User: The target is the Tir chaperone protein CesT from Planctomycetaceae, possibly a single domain of it: MIATIKTALNTQSISELVEEVSTILETGAGCWKVEYEKRVLFLIVDEIHDRVRIMTPILKEEDLDEDDLWEVMEANFDRSLDARYAIGDGVLWSLFLHPLTDLSRNLFLDGLDQVVTLANNFGGSYCSSDIIFGSD

The starting design is a 78-residue minibinder: QSPAENFFRIMAGELGLTDEDRQIFEERLAEYEESVEDGEPLSVEEGFRLFHAFRRSPEALEEALEELRRRREERRRQ

In silico complex, binder last:
Amino acid sequence: MIATIKTALNTQSISELVEEVSTILETGAGCWKVEYEKRVLFLIVDEIHDRVRIMTPILKEEDLDEDDLWEVMEANFDRSLDARYAIGDGVLWSLFLHPLTDLSRNLFLDGLDQVVTLANNFGGSYCSSDIIFGSD
Amino acid sequence: QSPAENFFRIMAGELGLTDEDRQIFEERLAEYEESVEDGEPLSVEEGFRLFHAFRRSPEALEEALEELRRRREERRRQ
């Protein structure tokens, strides 16, 4: 692969990608609330702390039972790929977390899709992608 | 405005914040960031830890802010 094709992402290039693939609902500097694939997502690029975060809420923690908790923990081991389930502040989330350093355009777009797919498959396959082994 | 402040502003509804609680939390984060001599903004991860404390009580938030200040001071000495 030619090195000049893999330009590192920054806030501006991520902004351009987000605007291209989603509907912007609200924004701040380096932050976006968007509709992507019929789901509300929250994105942040933090250049100072070298972090990219993509998140979408699934349901309130009070609506989870112990079986759900075991299923998401198991899915994080072998079905979530680069995304993951996580509980934070009373909510179950689908989450992608990556340094901005060495984040490629393709991995960022894959992260978007994995977050949405993982969220949509809660209570079902718990997979972040259709091509994961054992995904039925 | 720091990345943490912007991010929490747009996520307020999903975190279950009333407008009043959101304003209180945002004002306290801004006050903290203005008081920090090195000017280092809060990361989103630090913001989540502070928010988690805030949900327990205002006193827990103040304890978390003091612990953050202490840890940052120790890091600078190393």

Where does it sit?

Expert: All the structures and binding outcomes here are predicted rather than measured. The binder lies across the target's β-strands. Its first helix lays Phe7, Ile10, Met11 and Leu15 over a largely nonpolar surface that includes target Cys31, Phe42, Ile44, Met55 and Trp93. A binder loop meets target Ile48 and His49, and the third helix faces target Arg53 and Asp89.

User: What does I10M+M11I do?

Expert: It gives a better predicted binder, and both mutations carry forward. In the first helix, Met10 keeps isoleucine's contacts with target Glu26, Cys31 and Phe42, and trades Lys33 for Thr27 and Trp32. Binder Ile11 stays against target Phe42 but leaves Trp93. The flexible methionine may follow the strand surface better, though the credit belongs to the pair.

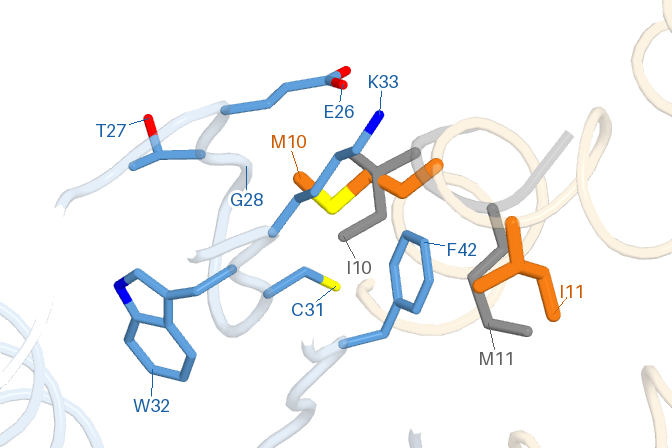
I10M+M11I beside target Glu26, Cys31, Trp32 and Phe42, with old side chains gray, new ones orange and target residues blue. Each close-up shows one of several predicted models, with close polar atoms joined by dashes; the description keeps to bonds found in a majority of the models.

User: What about L42I+F51Y on top of that?

Expert: Computed binding goes down. In the binder loop, Leu42 grazes target Asp46 and His49, while isoleucine makes no lasting contact. In the third helix, Tyr51 rests against target Asp89 as phenylalanine does. Some first-helix contacts also rearrange, so the cause is unclear.

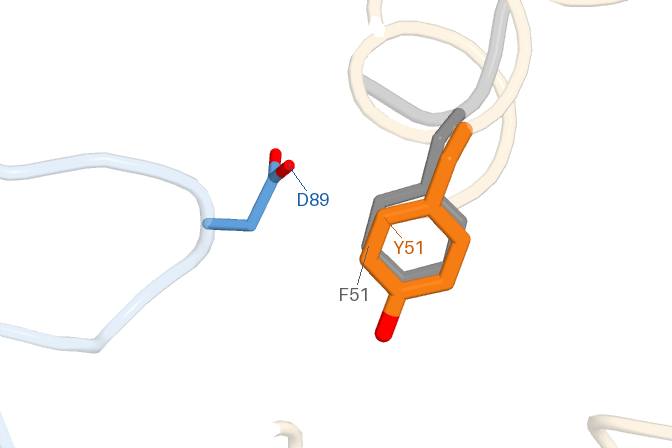
F51Y next to target Asp89.

User: And L42N+H52N?

Expert: Predicted binding is about the same, so neither is kept. Binder Asn42 only brushes target His49. Binder His52 hydrogen-bonds to target Asp89, and asparagine bonds to that residue's backbone, perhaps an adequate substitute.

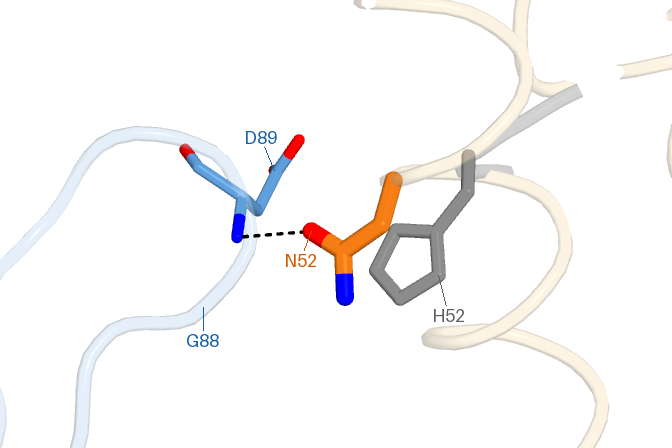
H52N with target Gly88 and Asp89.

User: How does L15I+E40I+L42P fare?

Expert: It comes out ahead in the prediction and becomes the best design so far. Binder Leu15 only skims target Gly88, Asp89 and Trp93, whereas Ile15 settles against Asp89 and Trp93. Binder Ile11 also gains target Met55. Loop positions 40 and 42 remain marginal contacts. Closer packing at 15 is a plausible explanation, but proline could also help by stiffening the loop.

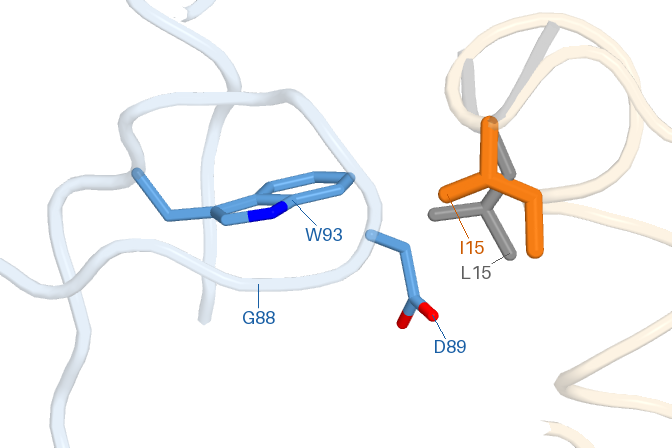
L15I with target Gly88, Asp89 and Trp93.

User: What happens with P42L+H52R?

Expert: The prediction is essentially level, and Pro42 and His52 stay. Binder Leu42 lightly touches target Asp46 and His49. Arg52 loses histidine's hydrogen bond to target Asp89, but binder Arg55 forms a salt bridge there, which may compensate.

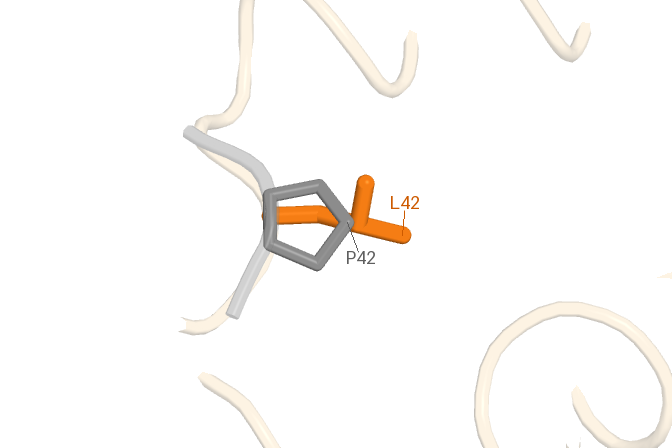
P42L, with no target residue near enough to draw.

User: What does E14K do?

Expert: This variant is predicted to bind more weakly. Glu14, in the first helix, lies against target Phe42, Pro57 and Trp93, and lysine keeps all but Trp93. Either that loss or the reversed charge could be responsible.

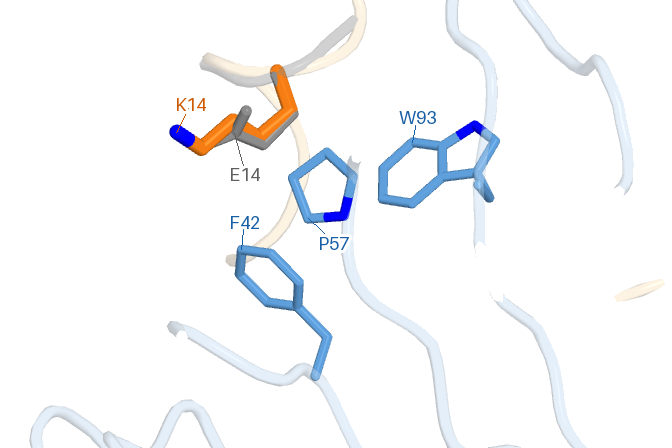
E14K with target Phe42, Pro57 and Trp93.

User: And F48L?

Expert: It is a poorer predicted binder. From the third helix, Phe48 spans target Arg53 and Asp89, while leucine reaches only Arg53. Binder Phe7 also loses target Phe42 and Leu43. The broad ring probably fills space that leucine cannot and helps seat the neighboring helix.

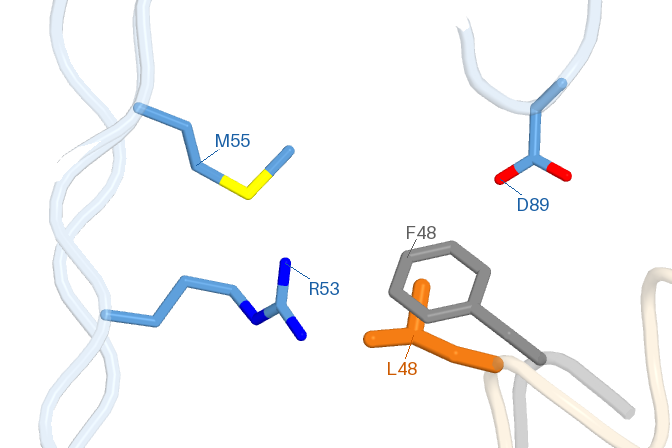
F48L with target Arg53, Met55 and Asp89.

User: How about I15N?

Expert: It falls behind in the prediction. Binder Asn15 keeps target Asp89 but loses Trp93, and the hydrogen bond from binder His52 to Asp89 disappears. A small polar amide is likely a worse partner for the indole ring than isoleucine's hydrocarbon.

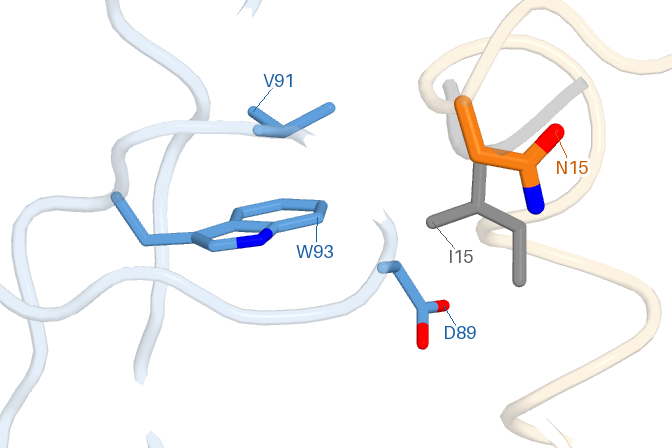
I15N with target Asp89, Val91 and Trp93.

User: What comes of P42T+E46S?

Expert: Computed binding drops. Binder Thr42 grazes target His49 much as proline does, while Ser46, in the third helix, loses glutamate's faint touch on that histidine. Such small contact changes do not explain the result.

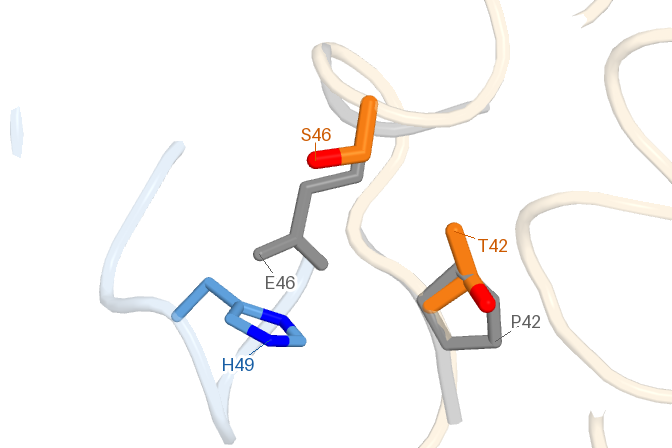
P42T+E46S near target His49.

User: And R72V?

Expert: The variant is predicted to bind more weakly. Arg72 reaches from the binder's fourth helix to hydrogen-bond with target His49, which short, nonpolar valine cannot do. Some first-helix contacts go too, suggesting that this bond helps steady the binder's position.

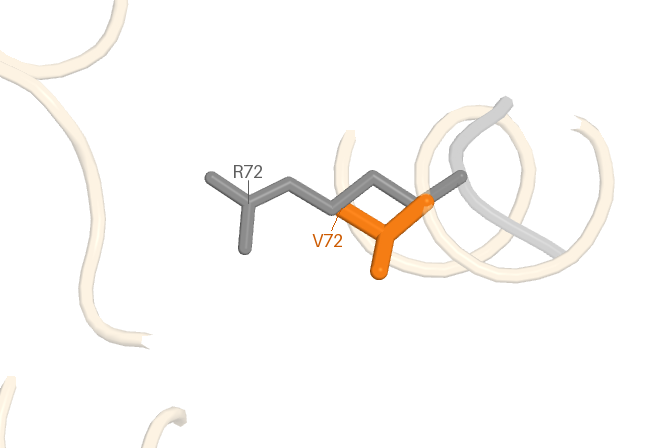
R72V with the old binder laid onto the new pose and no target residue near enough to draw.

User: What does M10H+F48L+R72L give?

Expert: A far poorer predicted binder. His10 lacks methionine's contacts with target Glu26 and Trp32, Leu48 hardly reaches target Arg53 and Asp89, and Leu72 loses the hydrogen bond to target His49. Binder Phe7 also comes away from target Cys31 and Phe42. Losses on separate helices may add up, and F48L already lowers computed binding alone.

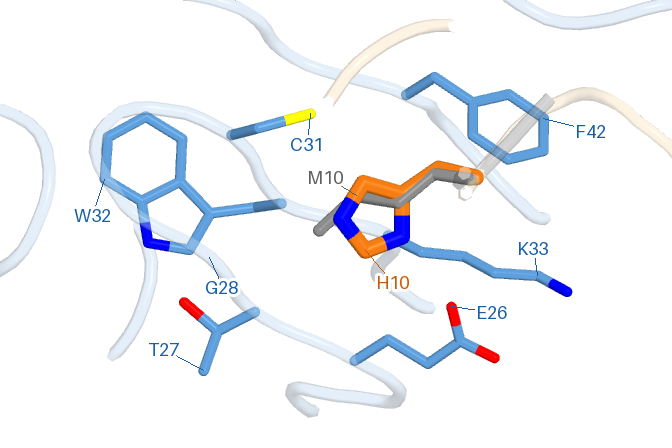
M10H with target Glu26, Thr27, Cys31, Trp32 and Phe42.

User: What about M10I+I11M, which restores the starting residues there?

Expert: Computed binding goes down sharply. Binder Ile10 regains target Lys33 but gives up Thr27 and Trp32, and binder Met11 moves to target Trp93 from Phe42 and Met55. New hydrogen bonds from binder Ser43 and Glu45 apparently cannot make up the difference. This supports Met10 with Ile11, again as a pair.

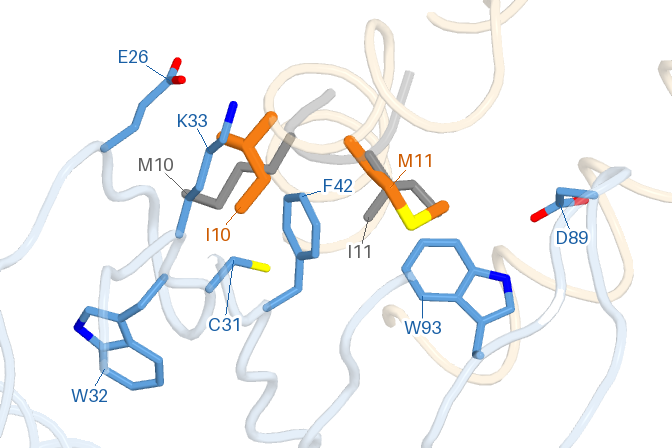
M10I+I11M with target Cys31, Lys33, Phe42 and Trp93.

User: How does F7Y+E45R+E46D turn out?

Expert: It comes out far behind in the prediction, with no reliable placement of the binder from which to read new contacts. In the best design so far, Phe7 nestles among target Cys31, Phe42, Leu43, Ile44, Arg53 and Met55, Glu45 forms a salt bridge with target Arg53, and Glu46 brushes target His49. Burying a hydroxyl and setting arginine against arginine could both be costly, but neither effect is isolated.

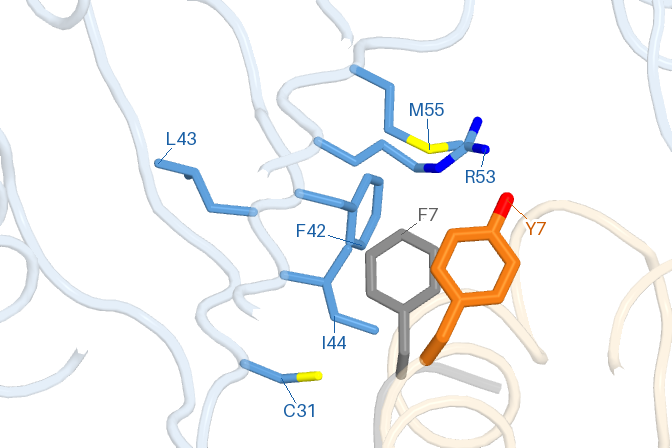
F7Y with target Cys31, Phe42, Ile44, Arg53 and Met55.

User: And R55A?

Expert: Computed binding hardly moves, and Arg55 stays. In the best design so far this third-helix arginine only skims target Asp89, so alanine, which makes no steady contact, seems to give up little.

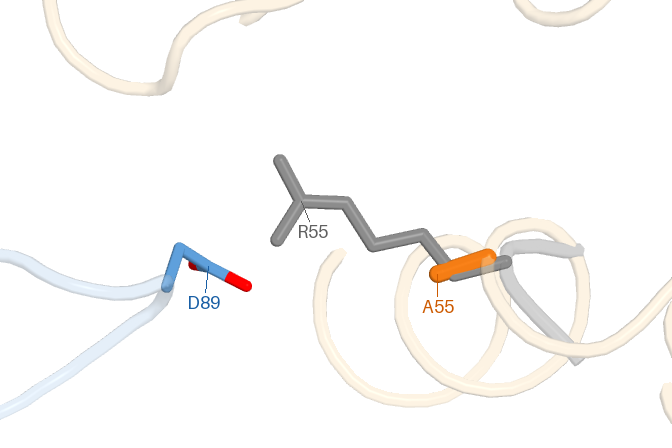
R55A near target Asp89.

User: What about F7S+R72K?

Expert: That is a poorer predicted binder. Of the broad patch that binder Phe7 covers, serine retains only target Ile44. Binder Lys72 keeps the positive charge but not the hydrogen bond to target His49. Both the vacated space and the missing bond may contribute.

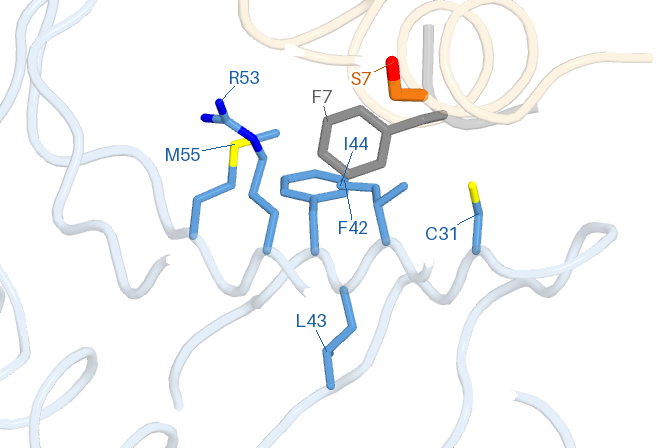
F7S with target Cys31, Phe42, Ile44, Arg53 and Met55.

User: What does R9E+E14L do?

Expert: Predicted binding weakens. In the first helix, Arg9 forms a salt bridge with target Glu26, and glutamate removes it while bringing a like charge nearby. Binder Leu14 keeps target Phe42 and Pro57 but loses Trp93, as lysine does. Either mutation could account for the decline.

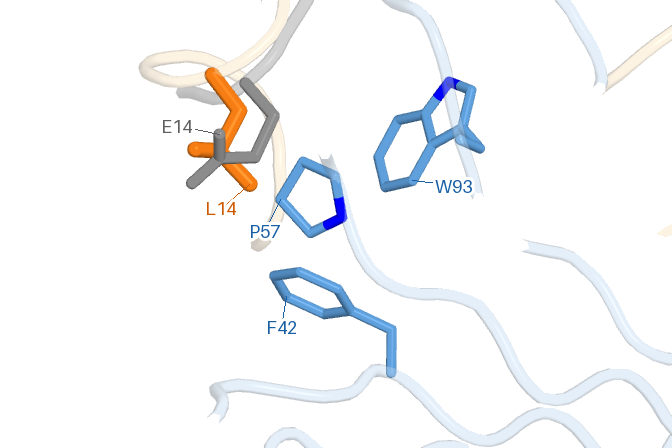
E14L with target Phe42, Pro57 and Trp93.

User: And F51L?

Expert: This variant is predicted to bind more tightly and becomes the best design so far. Binder Phe51 lies against target Asp89, whereas leucine scarcely reaches it, and binder Arg55 now makes a salt bridge to that aspartate. The smaller side chain may leave the carboxylate more room for water and a charged partner.

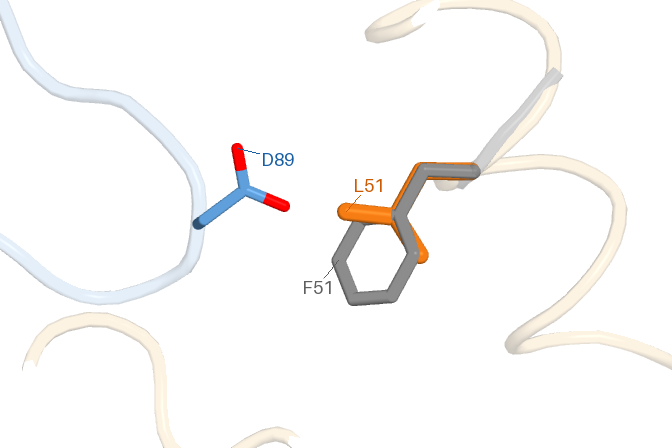
F51L next to target Asp89.

User: How does E45D+E46A+L51P do?

Expert: It lands far behind in the prediction. Binder Asp45 preserves the salt bridge to target Arg53, but Ala46 and Pro51 lose light contacts with target His49 and Asp89, respectively, and the binder shifts on the target. Proline interrupts helical hydrogen bonding, so a distorted third helix is a reasonable suspect, though the other mutations may share the blame.

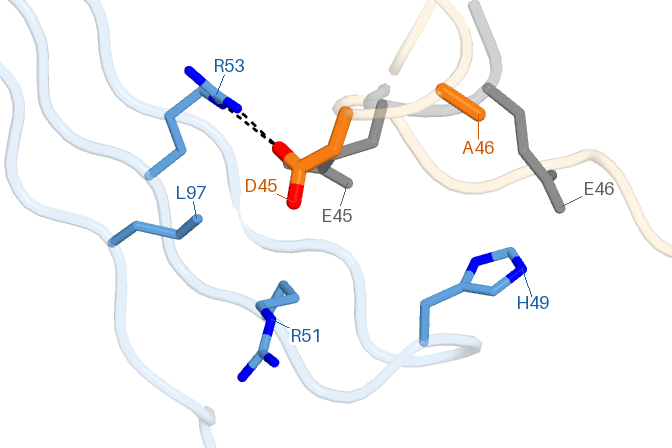
E45D+E46A with target His49, Arg51, Arg53 and Leu97.

User: What about M10L+S43A?

Expert: It is predicted to bind much more weakly. Binder Leu10 holds target Glu26, Cys31 and Phe42 but misses Thr27 and Trp32. In the loop, Ser43 rests against target His49 and makes a backbone hydrogen bond with it, and both interactions vanish with alanine. Shorter reach at 10 and a loosened loop may compound each other.

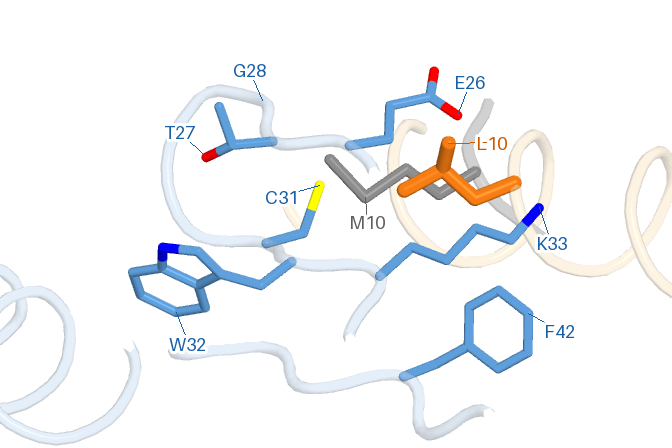
M10L with target Glu26, Thr27, Cys31, Trp32 and Phe42.

User: Which design is best overall?

Expert: The one carrying I10M+M11I+L15I+E40I+L42P+F51L, a far better predicted binder than the start, with a confidently modelled interface: QSPAENFFRMIAGEIGLTDEDRQIFEERLAEYEESVEDGIPPSVEEGFRLLHAFRRSPEALEEALEELRRRREERRRQ

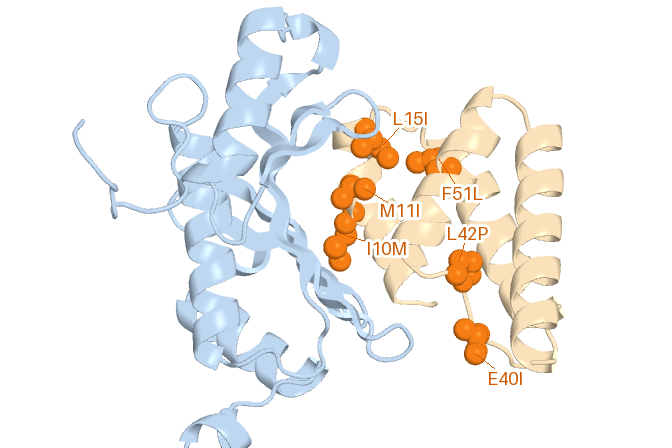
The whole complex, with the target pale blue, the binder pale orange and side chains that differ from the start as orange spheres.

User: So what does this target want from a binder?

Expert: The predictions favor a first helix that fits nonpolar side chains closely onto the strands. That means Phe7 in the patch around target Phe42, Ile44 and Met55, Met10 reaching target Thr27 and Trp32 with Ile11 beside it, and Ile15 against target Trp93. Binder Glu14 also touches that tryptophan and is preferred over lysine.

Around this core, they favor an aromatic Phe48 across target Arg53 and Asp89, and the best design keeps an acidic residue at binder position 45 facing that arginine. Target Asp89 is met by binder His52 and Arg55, both fairly tolerant of change, with leucine preferred over phenylalanine at binder position 51. Target His49 takes hydrogen bonds from the binder loop at Pro41 and Ser43. Binder Arg72 is preferred over valine, although its bond to that histidine is not evident in the final model.

The predictions argue against shrinking binder Phe48 or putting asparagine at 15. With less certainty, because these mutations come in combinations, they also argue against replacing binder Phe7, Met10 or Ser43, reversing the charge at 9 or 45, and placing proline in the third helix.